Side-chain swaps in a minibinder against a disulfide oxidoreductase

This site on a disulfide oxidoreductase posed a problem of mixed chemistry. It consisted largely of loops, with aromatic rings set among acidic, basic and small polar side chains. A binder had to cover the nonpolar surfaces while compensating any polar groups that it cut off from water.

The target sequence was: MEHVSVVVYGADVICASCVNAPTSKDIYDWLQPLLKRKYPNISFKYTYIDITKDNDNLTDHDLQFIERIEQDELFYPLITMNDEYVADGYIQTKQITRFIDQKLVNE

The starting design, a helical minibinder of 63 residues, was: NQEREERIALLLHDTRARFRRLQEAIENFIAHGGTNPEAEGGVIYYAGQFLPWLREYLEALAQ

Structure prediction before any mutation:
């Protein structure tokens, strides 16, 4: 099995008083042990991209997803796998496991 | 000035986007009878997004 590329597009800065929701970086950190436990036979490569910073080496797919966030079609944190949409905004485990079970595990 | 006006426009755009997401979350929660924990989680999440952006926008207007 080749690596599955997992990208989290995030924006972690705005408000010191925003304590009620996990940050995009919290989602990125949470996702790694979750996927390792649920899919130990899949090799994942993780990338975090802060959409508010001047990023070098973005792919064409990265640029398309970031533009869709900027145009309010998608909402950060945005999770993609192998350049396909998985979930955005309010992230739930079921969204992630459904995608993997349907698209990746049974090939 | 132009930089201030541009920042205010971006804040307004971002605030509106978060308001729409909050509205959808509330409508979903009500549609599930106001007792579904996942739908409740969505309302709490998007309220936590919307309110700080609204405050930031209103403060920018006042300056």
């Amino acid at each position: 099995m080749e690596h599955v590329s997992v990208v989290v597009y995030g924006a972690d800065v705005i408000c010191a008083s925003c304590v009620n929701a996990p940050t995009s970086k919290d989602i990125y950190d949470w996702l790694q042990p979750l996927l390792k436990r649920k899919y130990p036979n899949i090799s994942f490569k993780y990338t975090y991209i802060d959409i508010t910073k001047d990023n070098d080496n973005l792919t064409d797919h990265d640029l398309q997803f970031i533009e869709r966030i900027e145009q309010d079609e998608l909402f950060y944190p945005l999770i993609t796998m192998n350049d396909e949409y998985v979930a955005d905004g309010y992230i739930q485990t079921k969204q992630i496991t459904r995608f993997i079970d349907q698209k990746l595990v049974n090939e | 000035n132009q930089e201030r006006e541009e920042r205010i426009a971006l804040l307004l755009h971002d605030t509106r986007a978060r308001f729409r997401r909050l509205q959808e979350a509330i409508e979903n929660f009500i549609a599930h009878g106001g007792t579904n924990p996942e739908a409740e989680g969505g309302v709490i999440y998007y309220a936590g997004q919307f309110l700080p952006w609204l405050r930031e926008y209103l403060e920018a207007l006042a300056q």

All structures were predicted, and every outcome was inferred from them rather than measured. Each variant was made from the running best, initially the starting design.

The first variant carried G41W in helix 2, and its predicted interface was worse than that of the running best. Binder Gly41 had only grazed target Tyr90, and with tryptophan there the complex could not be placed reliably. There was probably too little room for an indole ring.

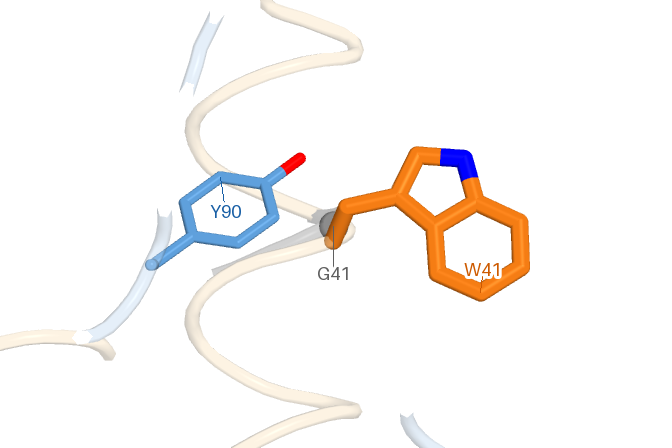
G41W is shown near target Tyr90, with the variant laid onto the earlier pose, the old side chain gray, the new one orange and target residues blue. Dashes in these pictures mark polar contacts in a single prediction; some don't hold up in repeat predictions, and the text doesn't count them.

If tested, R18V in helix 1 would be expected to come out level with the running best. Arginine had packed against target Phe75 and hydrogen-bonded to target Tyr76, whereas valine kept only the packing. Binder Tyr45 and Tyr46 lost some packing, but new hydrogen bonds, including one from binder Asp14 to target Tyr76, may have compensated. The swap was not kept.

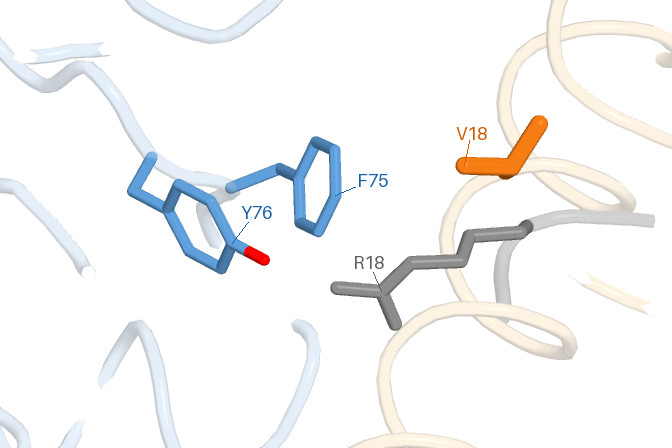
R18V is shown with target Phe75 and Tyr76.

For Y46N in helix 2, the computed verdict was a loss. Binder Tyr46 had lain against target Phe75 and Tyr90 and hydrogen-bonded to the Tyr90 backbone. Asparagine gave no dependable binding geometry, plausibly because it had neither the ring nor the reach for these contacts.

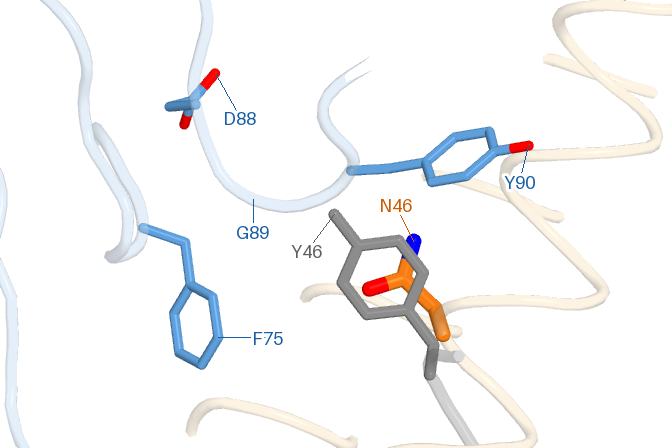
Y46N is shown with target Phe75, Asp88, Gly89 and Tyr90.

The predicted effect of G42S/P52Y, both in helix 2, was to weaken binding. Binder Gly42 had brushed target Tyr90, and binder Pro52 had rested on target Cys18. The variant's placement was too uncertain to read new contacts from, and this pairing alone could not show which swap was responsible.

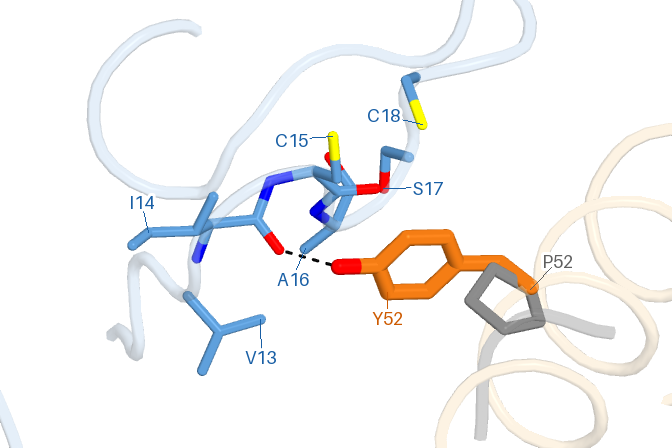
P52Y is shown with the target stretch from Val13 to Cys18.

With D14K/G42A, one swap in each helix, the modelled interface was likely better than that of the running best. Binder Asp14 had lacked a steady partner, but lysine packed against target Asp72 and formed a salt bridge with it. Binder Ala42 set a methyl group against target Tyr90, which glycine had hardly reached. Binder Arg18 also traded its hydrogen bond to target Tyr76 for a salt bridge with Asp72, while the bridge from binder Glu38 to target Lys94 was lost.

Both swaps made chemical sense, one matching an acidic loop and the other adding a small nonpolar contact, but neither was tried alone. They were carried forward together.

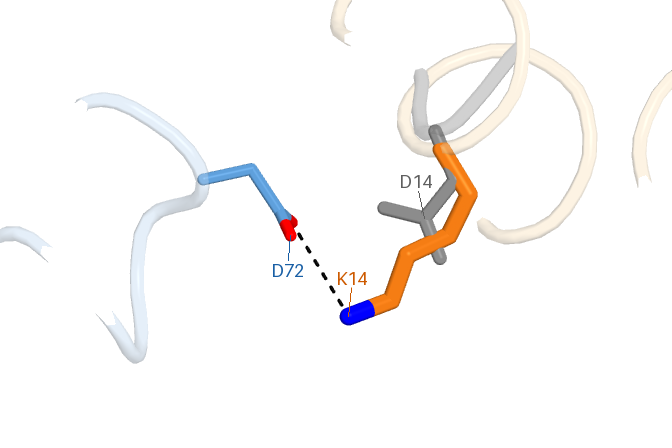
D14K is shown with target Asp72, the old binder laid onto the new pose.

In a test, K14N/R20K in helix 1 would be expected to fall far behind the running best. Binder Lys14 had been paired with target Asp72, which binder Arg20 only skimmed, and no reliable complex emerged after the swaps. Removing the charge at position 14 seemed the likelier cause, although the two changes were not separated here.

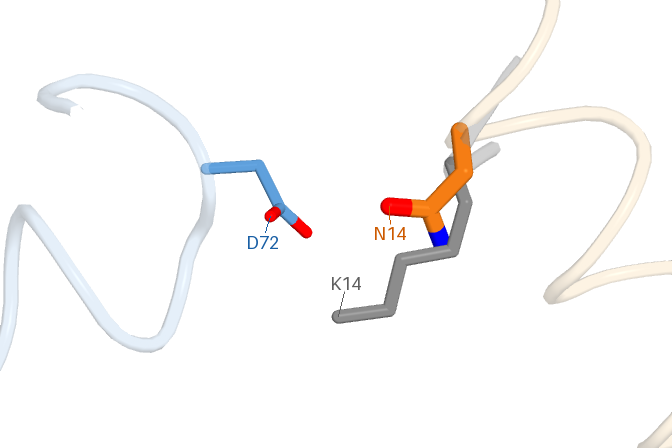
K14N is shown with target Asp72, the variant laid onto the earlier pose.

R18Y/R21L, also in helix 1, was computed to be a loss. Both new side chains still packed against target Phe75, but the salt bridges from binder Arg18 to target Asp72 and from binder Arg21 to target Asp88 disappeared. The binder shifted, and its Glu38 regained a bridge to target Lys94. Covering the ring apparently did not make up for leaving the nearby acids without their arginines.

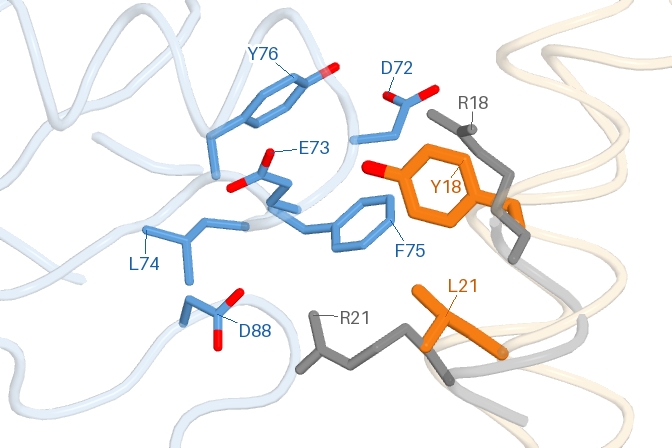
R18Y/R21L is shown with target Asp72, Phe75, Asp88 and neighbouring residues.

N36D, in the loop between the binder's helices, was predicted to strengthen binding. Asparagine had made no lasting contact, whereas the similarly sized aspartate formed a salt bridge with target Lys94. Nearby, binder Glu38 settled against target Thr93 and hydrogen-bonded to its side chain and backbone. The added charge seemed to anchor the loop and so position the start of helix 2. This variant became the running best.

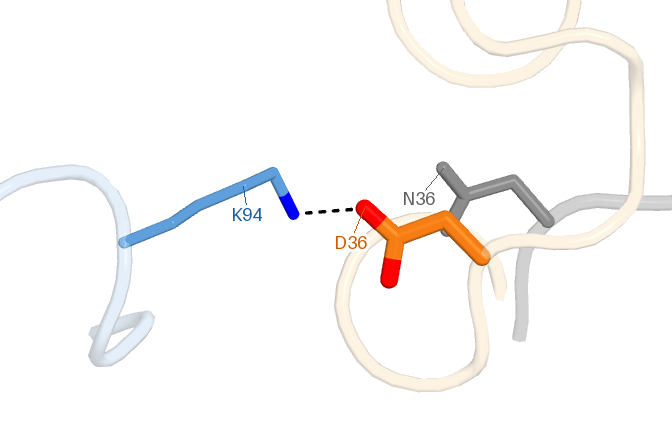
N36D is shown with target Lys94.

The interface computed for Y46L/P52N in helix 2 was likely worse than that of the running best. Leucine lost the packing and backbone hydrogen bond that tyrosine had made with target Tyr90, and found no steady substitute. Binder Asn52 kept proline's contact with target Ser17 and added a hydrogen bond to it. Together with Y46N, this pointed to the missing tyrosine as the probable cost.

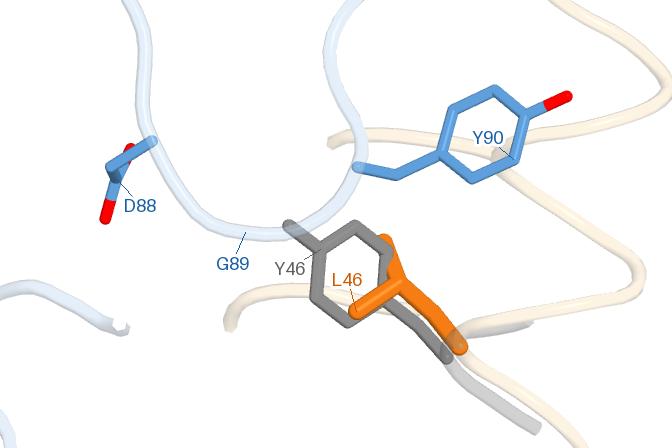
Y46L is shown with target Asp88, Gly89 and Tyr90.

G48D in helix 2 was expected to finish level with the running best. The glycine backbone had hydrogen-bonded to target Ser17, whereas aspartate made only glancing contact, and binder Pro52 also came away from that serine. The contacts did not explain why these losses cost so little. Glycine was retained.

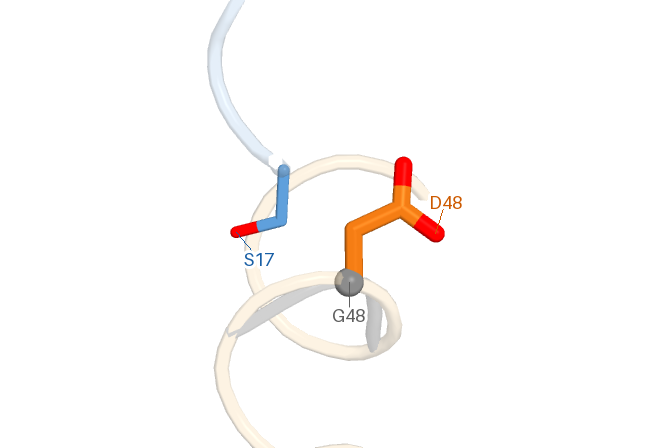
G48D is shown with target Ser17.

For R21I in helix 1, the predicted verdict was a large loss. Binder Arg21 had both packed against target Phe75 and bridged to target Asp88, and the isoleucine variant had no trustworthy placement. A short, branched hydrocarbon offered the acid no partner, which may have accounted for the result.

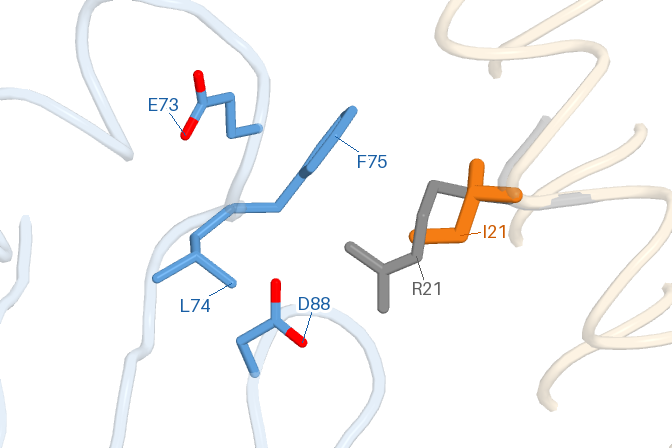
R21I is shown with target Glu73, Leu74, Phe75 and Asp88, the variant laid onto the earlier pose.

R21Y, at the same position, left predicted binding about as it was. Tyrosine packed against target Phe75 and Asp88, replaced the salt bridge with a hydrogen bond to Asp88, and made another to the backbone of target Glu73. This suggested that a long side chain with a polar tip could serve here even without a charge. The running best kept arginine.

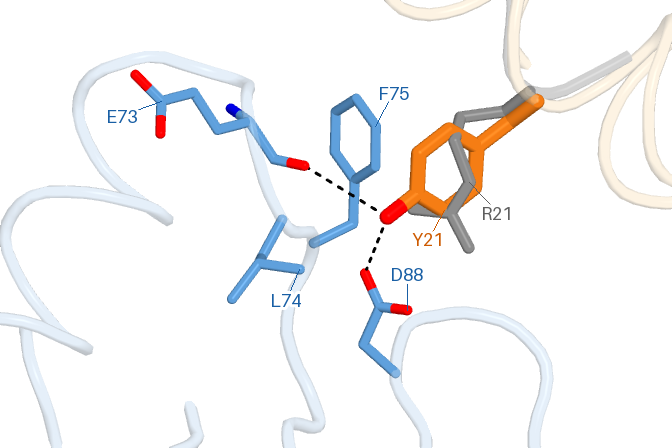
R21Y is shown with target Glu73, Leu74, Phe75 and Asp88.

With D36F in the binder's loop, the modelled interface was poorer than that of the running best. Phenylalanine merely brushed target Lys94 where aspartate had formed a salt bridge, and binder Glu38 lost its hold on target Thr93. The contacts that had arrived with Asp36 thus left with it, supporting the idea that its charge organised this region.

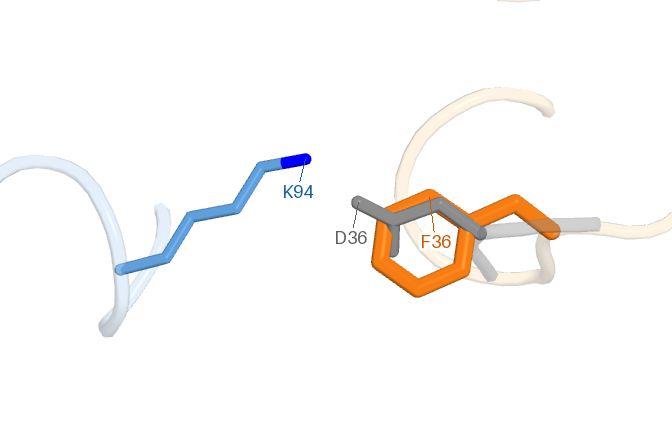
D36F is shown with target Lys94.

If tested, R21P would be expected to trail the running best by a wide margin. Proline still touched target Phe75 but gave up the bridge to target Asp88. Hydrogen bonds from binder His13 to the target Gln71 backbone and from binder Glu38 to target Thr93 also vanished. Lacking a backbone amide hydrogen, proline may have distorted helix 1 and disturbed these more distant contacts.

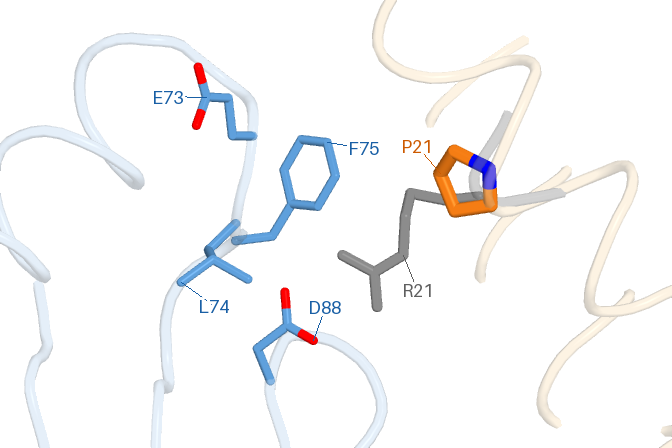
R21P is shown with target Glu73, Leu74, Phe75 and Asp88.

P52Y was then tried alone, and the computed verdict was a gain. Proline had packed only against target Ser17, while tyrosine covered target Ala16 as well. Binder Gln49 gained hydrogen bonds to the side chain and backbone of target Ser17, and binder Tyr46 packed against target Phae75, although helix 1 lost some contact with target Asp72.

The larger side chain and a more regular helix 2 could both have helped, and the swap was carried forward. The earlier loss with G42S/P52Y may therefore have come from the serine, though the rest of the binder had also changed since then.

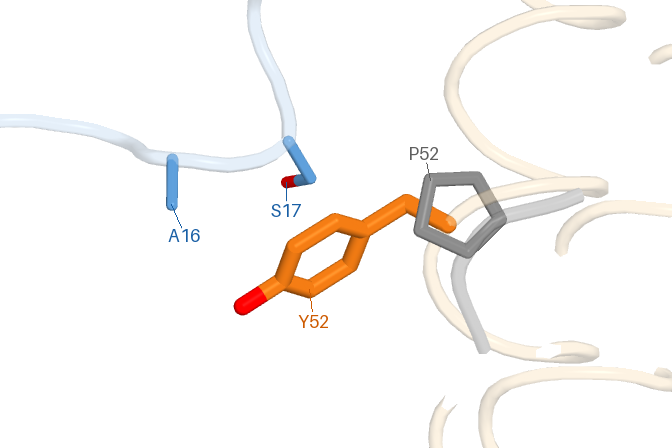
P52Y is shown with target Ala16 and Ser17.

The modelled effect of H32E in helix 1 was to strengthen binding. Histidine had simply rested against target Lys94. Glutamate kept that packing and added salt bridges to target Lys94 and Arg98. An acid probably suited this spot because the two basic residues lay about one turn apart on a target helix, within reach of a single carboxylate. The swap joined the running best.

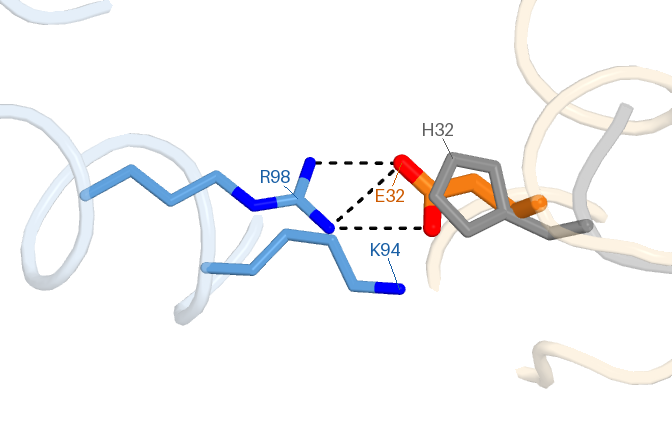
H32E is shown with target Lys94 and Arg98.

The predicted interface for R20N in helix 1 was about equal to that of the running best. Binder Arg20 had only skirted target Asp72 and Glu73, and asparagine made no consistent contact. There was apparently little to lose at this position, and the swap was set aside.

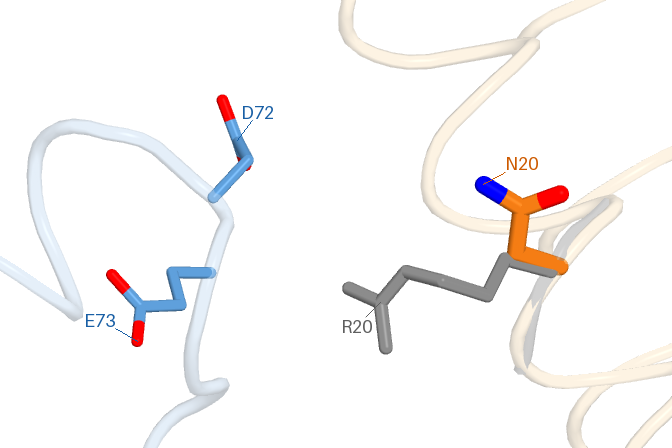
R20N is shown with target Asp72 and Glu73.

R20K was expected to come out even with the running best. Lysine preserved the charge but did not steadily engage either of the target acids that arginine had grazed, and it was not adopted. Its neutral result strengthened the inference that K14N had caused the large loss in K14N/R20K.

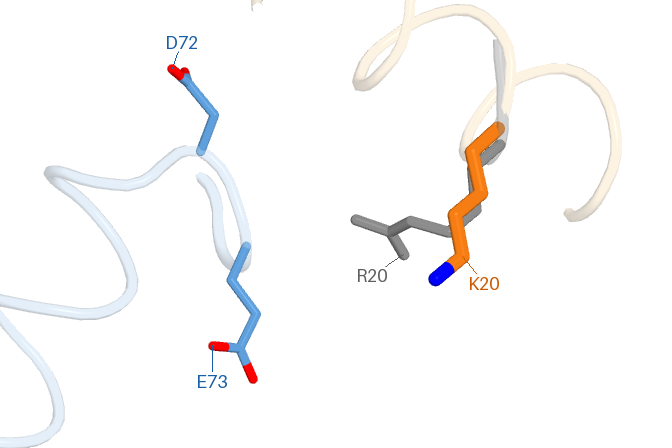
R20K is shown with target Asp72 and Glu73.

For Y45H in helix 2, the computed verdict was neutral. Tyrosine had packed against target Cys18, Ala21 and Tyr90, while histidine reached only Tyr90. The contact that both rings shared may have been the one that mattered most. Tyrosine stayed in place.

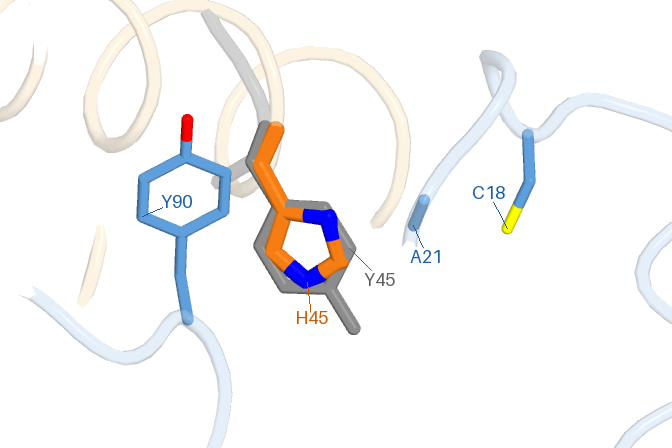
Y45H is shown with target Cys18, Ala21 and Tyr90.

The best design overall carried D14K/H32E/N36D/G42A/P52Y. It was predicted to bind far better than the starting design, and its interface was modelled with confidence.

Its sequence was: NQEREERIALLLHKTRARFRRLQEAIENFIAEGGTDPEAEGAVIYYAGQFLYWLREYLEALAQ

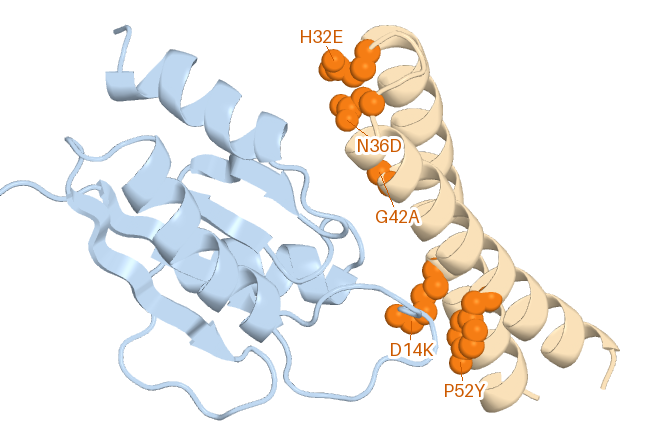
The whole final complex is shown with the target pale blue, the binder pale orange and the side chains that differ from the start as orange spheres.

Taken together, the predictions favoured a binder that covered target Phe75 and Tyr90 and matched the charges on either side. On the target's acidic side, they favoured binder Lys14 paired with target Asp72. Binder Arg18 shared that acid and packed against target Phe75, although valine had been tolerated there in the starting design. Binder position 21 did best with arginine or tyrosine, each able to lie against target Phe75 while offering a polar group to target Asp88. On the basic side, acids were preferred at binder positions 32 and 36, both pairing with target Lys94 and the former also with Arg98, while binder Glu38 held target Thr93.

Along helix 2, the favoured arrangement placed binder Tyr46 against both target rings, with hydrogen bonds to the backbone of target Asp88 and Tyr90. A small alanine at binder position 42 and a ring at 45 added packing on target Tyr90, and binder Gln49 and Tyr52 engaged the target loop around Ser17. Binder positions 20 and 48 were indifferent to the swaps tried. The predictions argued against great bulk at binder position 41, shorter nonaromatic side chains at 46, aliphatic residues or proline at 21, and giving up the charges at 14 and 36.